Side-chain swaps in a nanobody against a toxin-antitoxin system protein

The target was a toxin-antitoxin system protein from the Terrabacteria group.

Target sequence: MKIHFAYYNQYKNGIDIAFADNTLLFLSCAEAEKNLHTTPNSQRLIDNLAIDNPLMYAALALDCELQAWADAMDTNWNPY

Starting nanobody, numbered sequentially: QLQLVESGGGLVQAGGSLRLSCTASGFGDRMGWFRQGPGKEREFVAGIGWDQGFTYYADSVKGRFTISRDNAKNTLYLQMNSLKSEDTAVYYCAAVRLRGSGLRVRWQYWGKGTRVTVSS

All structures and binding changes reported here were predicted by computation, not observed in experiments.

The R104Y/W107G mutant was predicted to bind far less strongly than the starting design. Both swaps lay in the binder's third binding loop, CDR3. R104 had rested on target M1, F19 and T23, with a salt bridge to D21 and a hydrogen bond to T23. W107 had covered target N22 and L24 and hydrogen-bonded to the N22 backbone. The mutant could not be placed reliably, perhaps because it lacked the positive charge, the large ring or both.

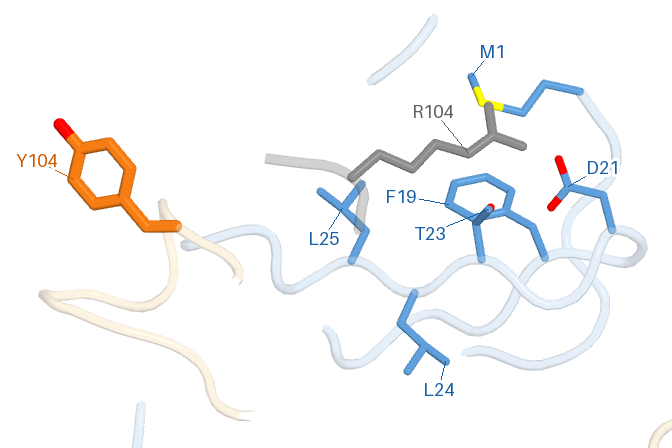
R104Y overlaid on the earlier pose near target M1, F19, D21 and T23, with the old side chain gray, the new one orange and target residues blue. Here and below, any dashes link polar atoms that lie close in one sampled model; the discussion ignores those that don't recur across predictions.

For G53M/F54Y/S101R, computed affinity was far lower than for the starting design, which remained the current lead. In the binder's CDR2, G53 had grazed target Y7, and F54 had lain against F5, Y7 and D16. Binder S101 had contacted target F26 and S28 and hydrogen-bonded to the S28 backbone. Each swap added bulk, so crowding was plausible, but no dependable pose was available to confirm it.

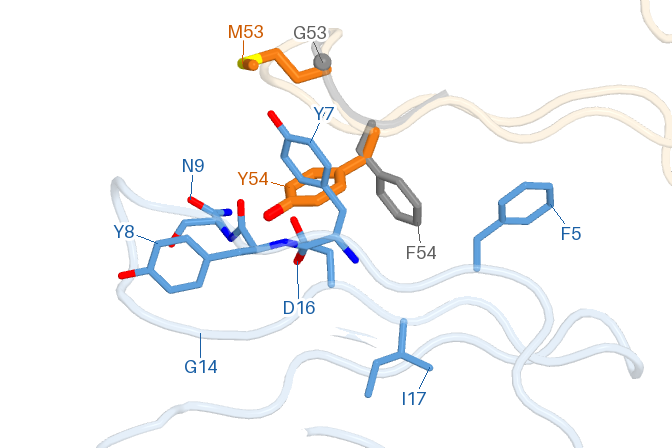
F54Y and G53M overlaid on the earlier pose near target F5, Y7 and D16.

The modelled affinity of F54V/V96M fell far below that of the current lead. The swaps removed the binder's aromatic ring beside target F5 and Y7 and lengthened a compact side chain resting on target L24. Either could have spoiled the nonpolar fit, although the mutant's placement was too uncertain to tell.

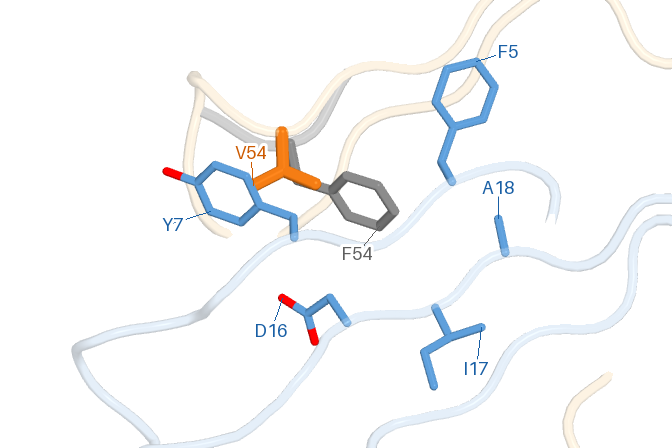
F54V overlaid on the earlier pose near target F5, Y7 and D16.

Predicted affinity for D51G/V105L was severely compromised. Binder D51 had only brushed target Y7 and Y11, whereas V105 had held target L24 through both packing and a hydrogen bond between backbones. No reliable complex emerged. Leucine may have suited this strand-like pairing less well than the beta-branched valine, or glycine may have loosened CDR2.

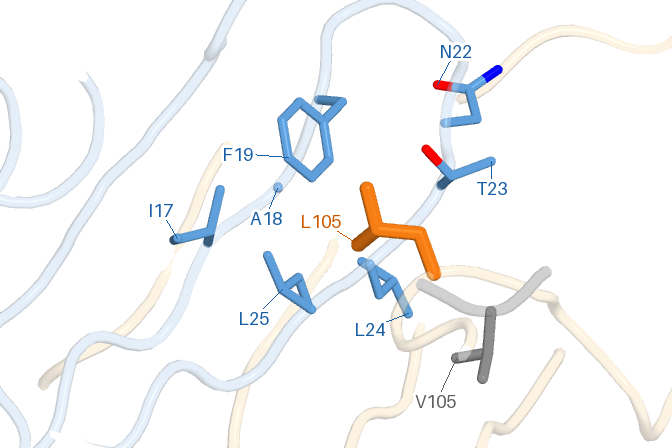
V105L overlaid on the earlier pose near target T23, L24 and L25.

Against the target, F54Y/G100D was predicted to perform far worse than the current lead. It added a hydroxyl to the binder ring facing target F5, Y7 and D16, and a charge where G100 had skimmed target F26. The mutant had no trustworthy pose, and the earlier contacts did not explain so large a loss.

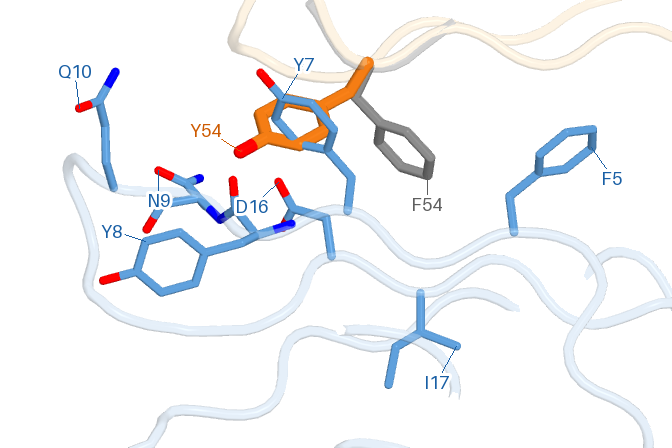
F54Y overlaid on the earlier pose near target F5, Y7, N9 and D16.

The R30V/G100D mutant was expected to bind more strongly, and it became the current lead. In CDR1, binder R30 had packed against target D16 and L24, forming a salt bridge with D16 and hydrogen bonds to the I17 and L25 backbones. V30 instead lay against target F5 and L24, suggesting that these strands accommodated a nonpolar group better than a charged one. Binder D100, like the glycine, scarcely reached target F26, though its effect was not isolated. Elsewhere, binder D29 gained a backbone hydrogen bond to target Y7 and binder F44 met target H4, while binder W107 lost its hydrogen bond to target N22.

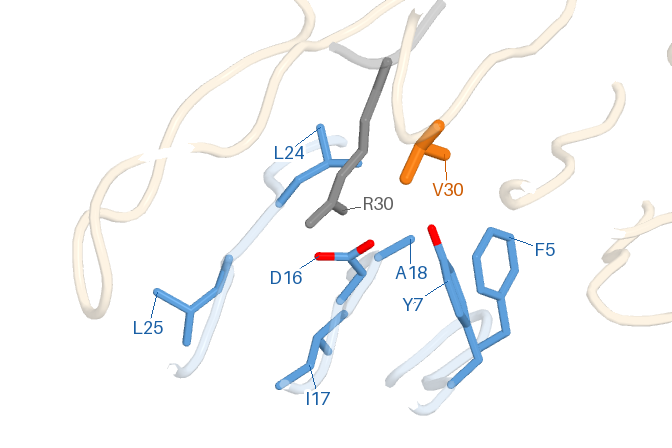
R30V with target F5, D16, I17, L24 and L25.

For G49A/L98H, computed affinity was lower than for the current lead. Binder L98 had packed against target D16, L24 and L25 and made a backbone hydrogen bond to K12. H98 lay against L24, L25 and F26 without that bond. The faint contact of binder residue 49 moved from target F5 and Y7 to D16. Binder D29 also lost its bond to target Y7, and new packing by binder Q52 and F54 apparently failed to compensate.

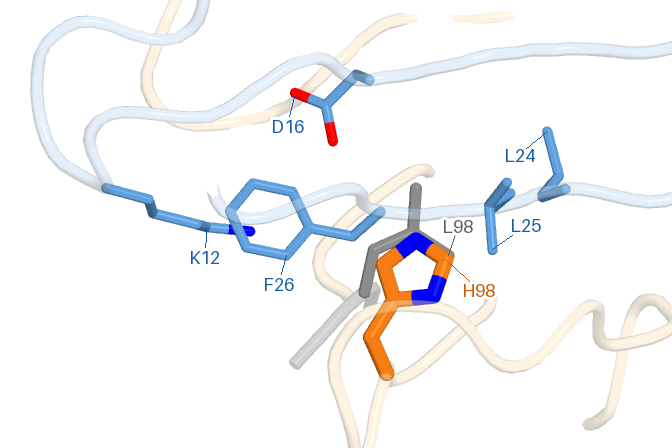
L98H with target K12, D16, L24, L25 and F26.

The modelled affinity of V30K/S101I was far below that of the current lead, and its position on the target was unresolved. Lysine put a charge where binder V30 had met the nonpolar target residues F5 and L24. Isoleucine removed the hydroxyl of binder S101, a residue that had hydrogen-bonded to the target S28 backbone. Either mismatch could have accounted for the loss.

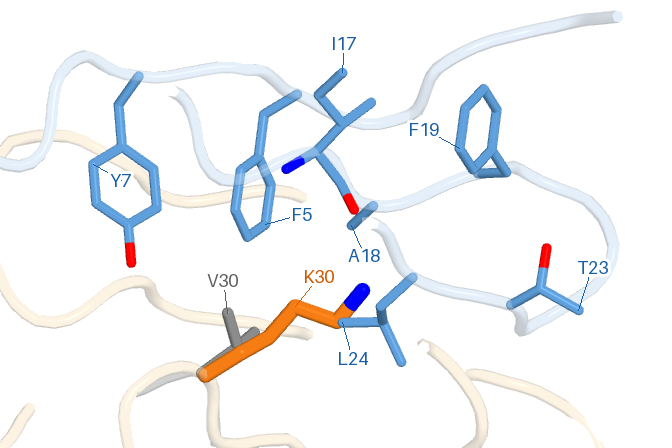
V30K overlaid on the earlier pose near target F5, A18 and L24.

Predicted affinity for D29S/L98D/V105I was essentially unaltered, and the swaps were not carried forward. Binder S29 and D98 made no lasting target contact, giving up the D29 salt bridge to target K12, the backbone bonds to Y7 and K12, and the leucine's packing. Binder I105, beta-branched like valine, kept both the backbone bond and the packing with target L24. The binder shifted, bringing its D51 against target Y7 and Y11. These contacts, with relief of repulsion between binder D29 and target D16, may have offset the losses.

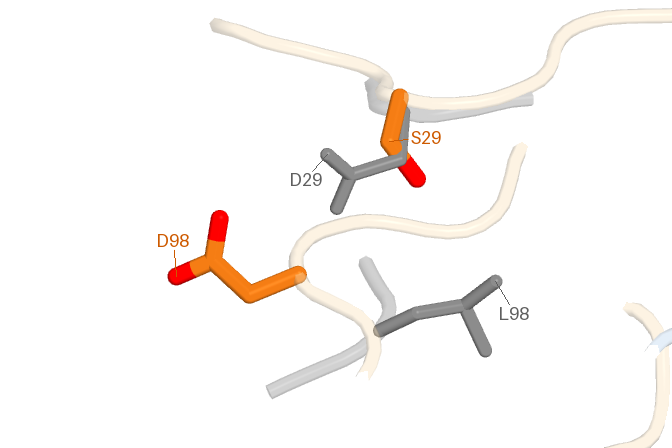
L98D and D29S, with the old binder overlaid on the new pose and no target residue near enough to draw.

Against the target, V30F/F54Y/W107Y was predicted to perform better than the current lead, and replaced it. Binder F30 spread across target Y7, D16, I17, A18 and L24, where valine had reached F5 and L24. Binder Y54 met target F5 as well as Y7, while Y107 kept target L24 but lost N22. Binder D29 also gained a hydrogen bond to target N9. Fuller coverage of the strands by F30 was a likely contributor, though not an isolated one, and F54Y was evidently acceptable in this setting.

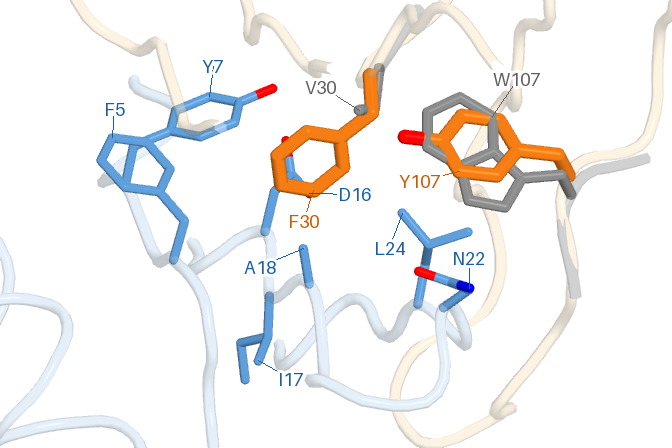
V30F and W107Y with target Y7, D16, I17, A18, N22 and L24.

The W50P/Y107W mutant was expected to bind more strongly still, and both swaps entered the current lead. Binder P50 kept contact with target Y7 but gave up Y11, and the restored W107 again spanned target N22 and L24. Binder Y57 gained a backbone hydrogen bond to target H4. Proline may have stiffened CDR2 favorably, and the larger ring at 107 may have covered its strand better, but the effects could not be separated.

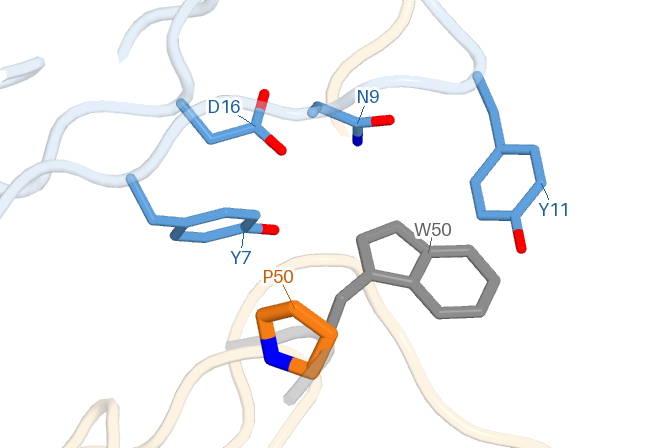
W50P with target Y7, N9, Y11 and D16.

For D29S/F30L, computed affinity was far lower than for the current lead. Binder S29 kept none of the aspartate's links to target Y7, N9 and K12, and L30 reached only target D16. Binder Y54, Y56 and Y57 also lost contacts. D29S had been tolerated earlier with other swaps and a shifted pose, so the loss may have reflected the missing ring or a greater reliance on D29 in this arrangement.

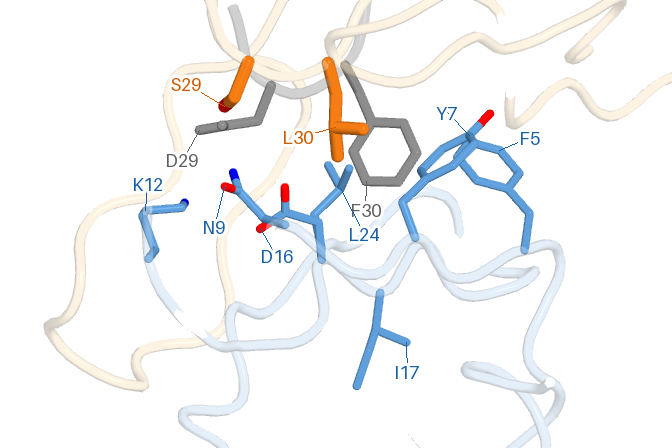
F30L and D29S with target Y7, N9, K12, D16 and L24.

The modelled affinity of L98P/W107Y fell far short of the current lead's. Binder P98 only grazed the target, losing the leucine's packing on D16 and L24 and its backbone hydrogen bond to K12. Binder Y107 again missed target N22, and D29 lost its bonds to target Y7 and N9. Proline lacks an amide hydrogen and restricts the backbone, which may have disturbed CDR3 and the neighboring CDR1.

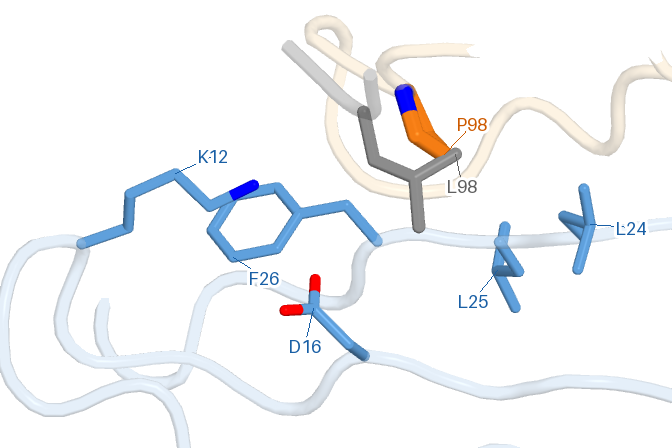
L98P with target K12, D16, L24 and F26.

Predicted affinity for D29L/R106Q was severely compromised. Binder L29 found no stable partner in place of target Y7, N9, K12 and D16, and the adjacent F30 drew away from target Y7, I17 and A18. Binder residue 106 had only marginal contact before and after. Loss of the polar network around D29 was therefore the likelier cause, although R106Q could not be excluded.

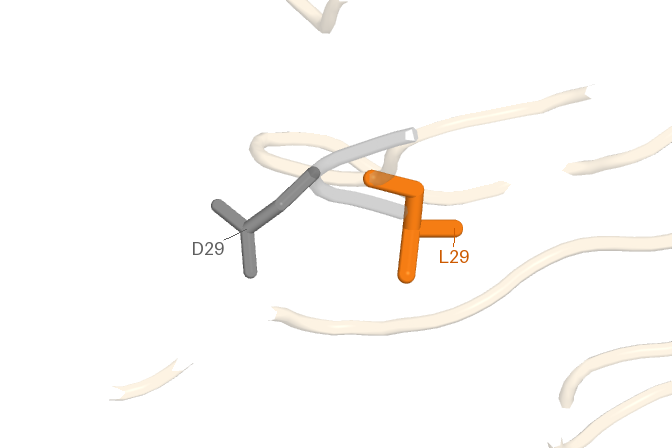
D29L, with the old binder overlaid on the new pose and no target residue near enough to draw.

Against the target, L103R/W107Y was predicted to perform worse than the current lead. Binder residue 103 stayed at the fringe of target L24 and L25, while Y107 lost the contact with target N22. Binder R104, though unchanged, lost its salt bridge to target D21 and its hydrogen bond to T23. The smaller ring or the added neighboring charge may have unsettled this part of CDR3.

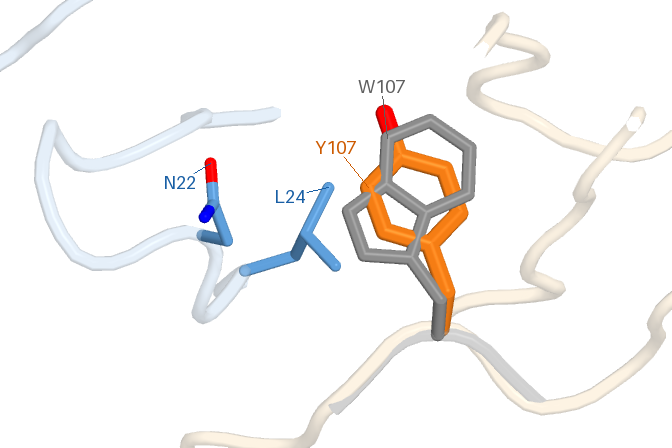
W107Y with target N22 and L24.

The D100M/W107Q mutant was expected to bind far less strongly than the current lead and gave no reliable pose. Binder D100 had hardly touched target F26, whereas W107 had covered N22 and L24. Replacing that broad ring with a flexible polar side chain was the more plausible cause, though neither swap was tested alone.

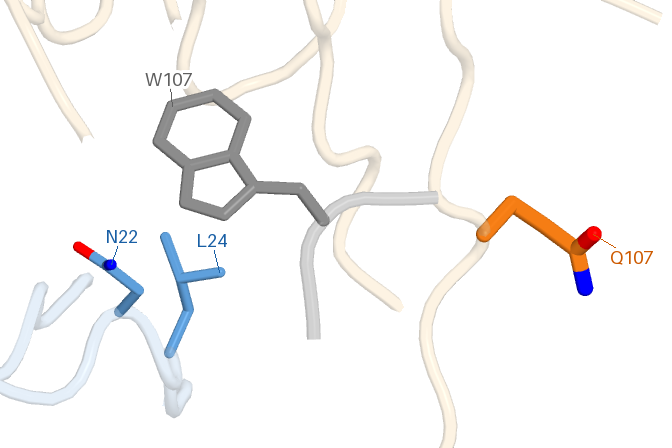
W107Q overlaid on the earlier pose near target N22 and L24.

The best design overall was the lead established by W50P/Y107W. It differed from the start by R30F, W50P, F54Y and G100D, ranked far above it in predicted binding and had a confidently modelled interface.

Final nanobody: QLQLVESGGGLVQAGGSLRLSCTASGFGDFMGWFRQGPGKEREFVAGIGPDQGYTYYADSVKGRFTISRDNAKNTLYLQMNSLKSEDTAVYYCAAVRLRDSGLRVRWQYWGKGTRVTVSS

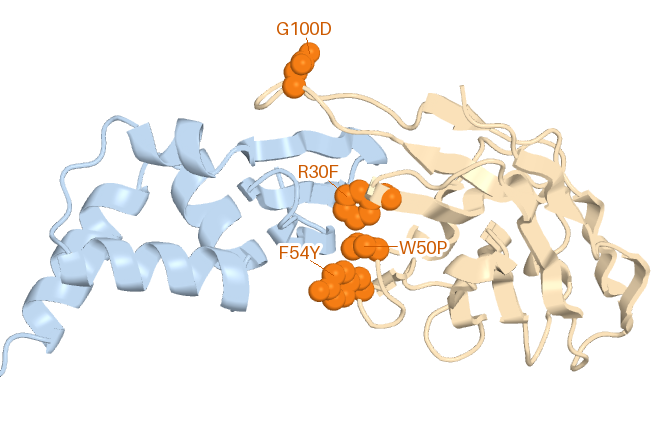
The whole final complex, with the target pale blue, the binder pale orange and side chains that differ from the start as orange spheres.

Taken together, the predictions favored a binder that covered the target's strands with aromatic and nonpolar side chains, although each preference was inferred from combined swaps. Phenylalanine at binder position 30 spanned target Y7, D16 to A18, and L24. Aromatic rings at binder 54 and 56 covered target F5, and proline was accommodated at binder 50 beside target Y7. Around target L24, the favored binder residues were valine at 96, leucine at 98, a beta-branched residue at 105 and tryptophan at 107, where tyrosine appeared only a partial substitute.

The predictions also favored keeping the surrounding polar contacts: binder D29 with target Y7, N9 and K12, binder S101 with target S28, binder R104 with target D21 and T23, and the backbones of binder G102 and V105 with target F26 and L24. They argued against a charged residue at binder position 30 or trading its ring for leucine, and against losing the ring at 54 or 107. Leucine at 29 or 105, proline or histidine at 98, and bulky side chains at 101 appeared only in mutants predicted to bind less well.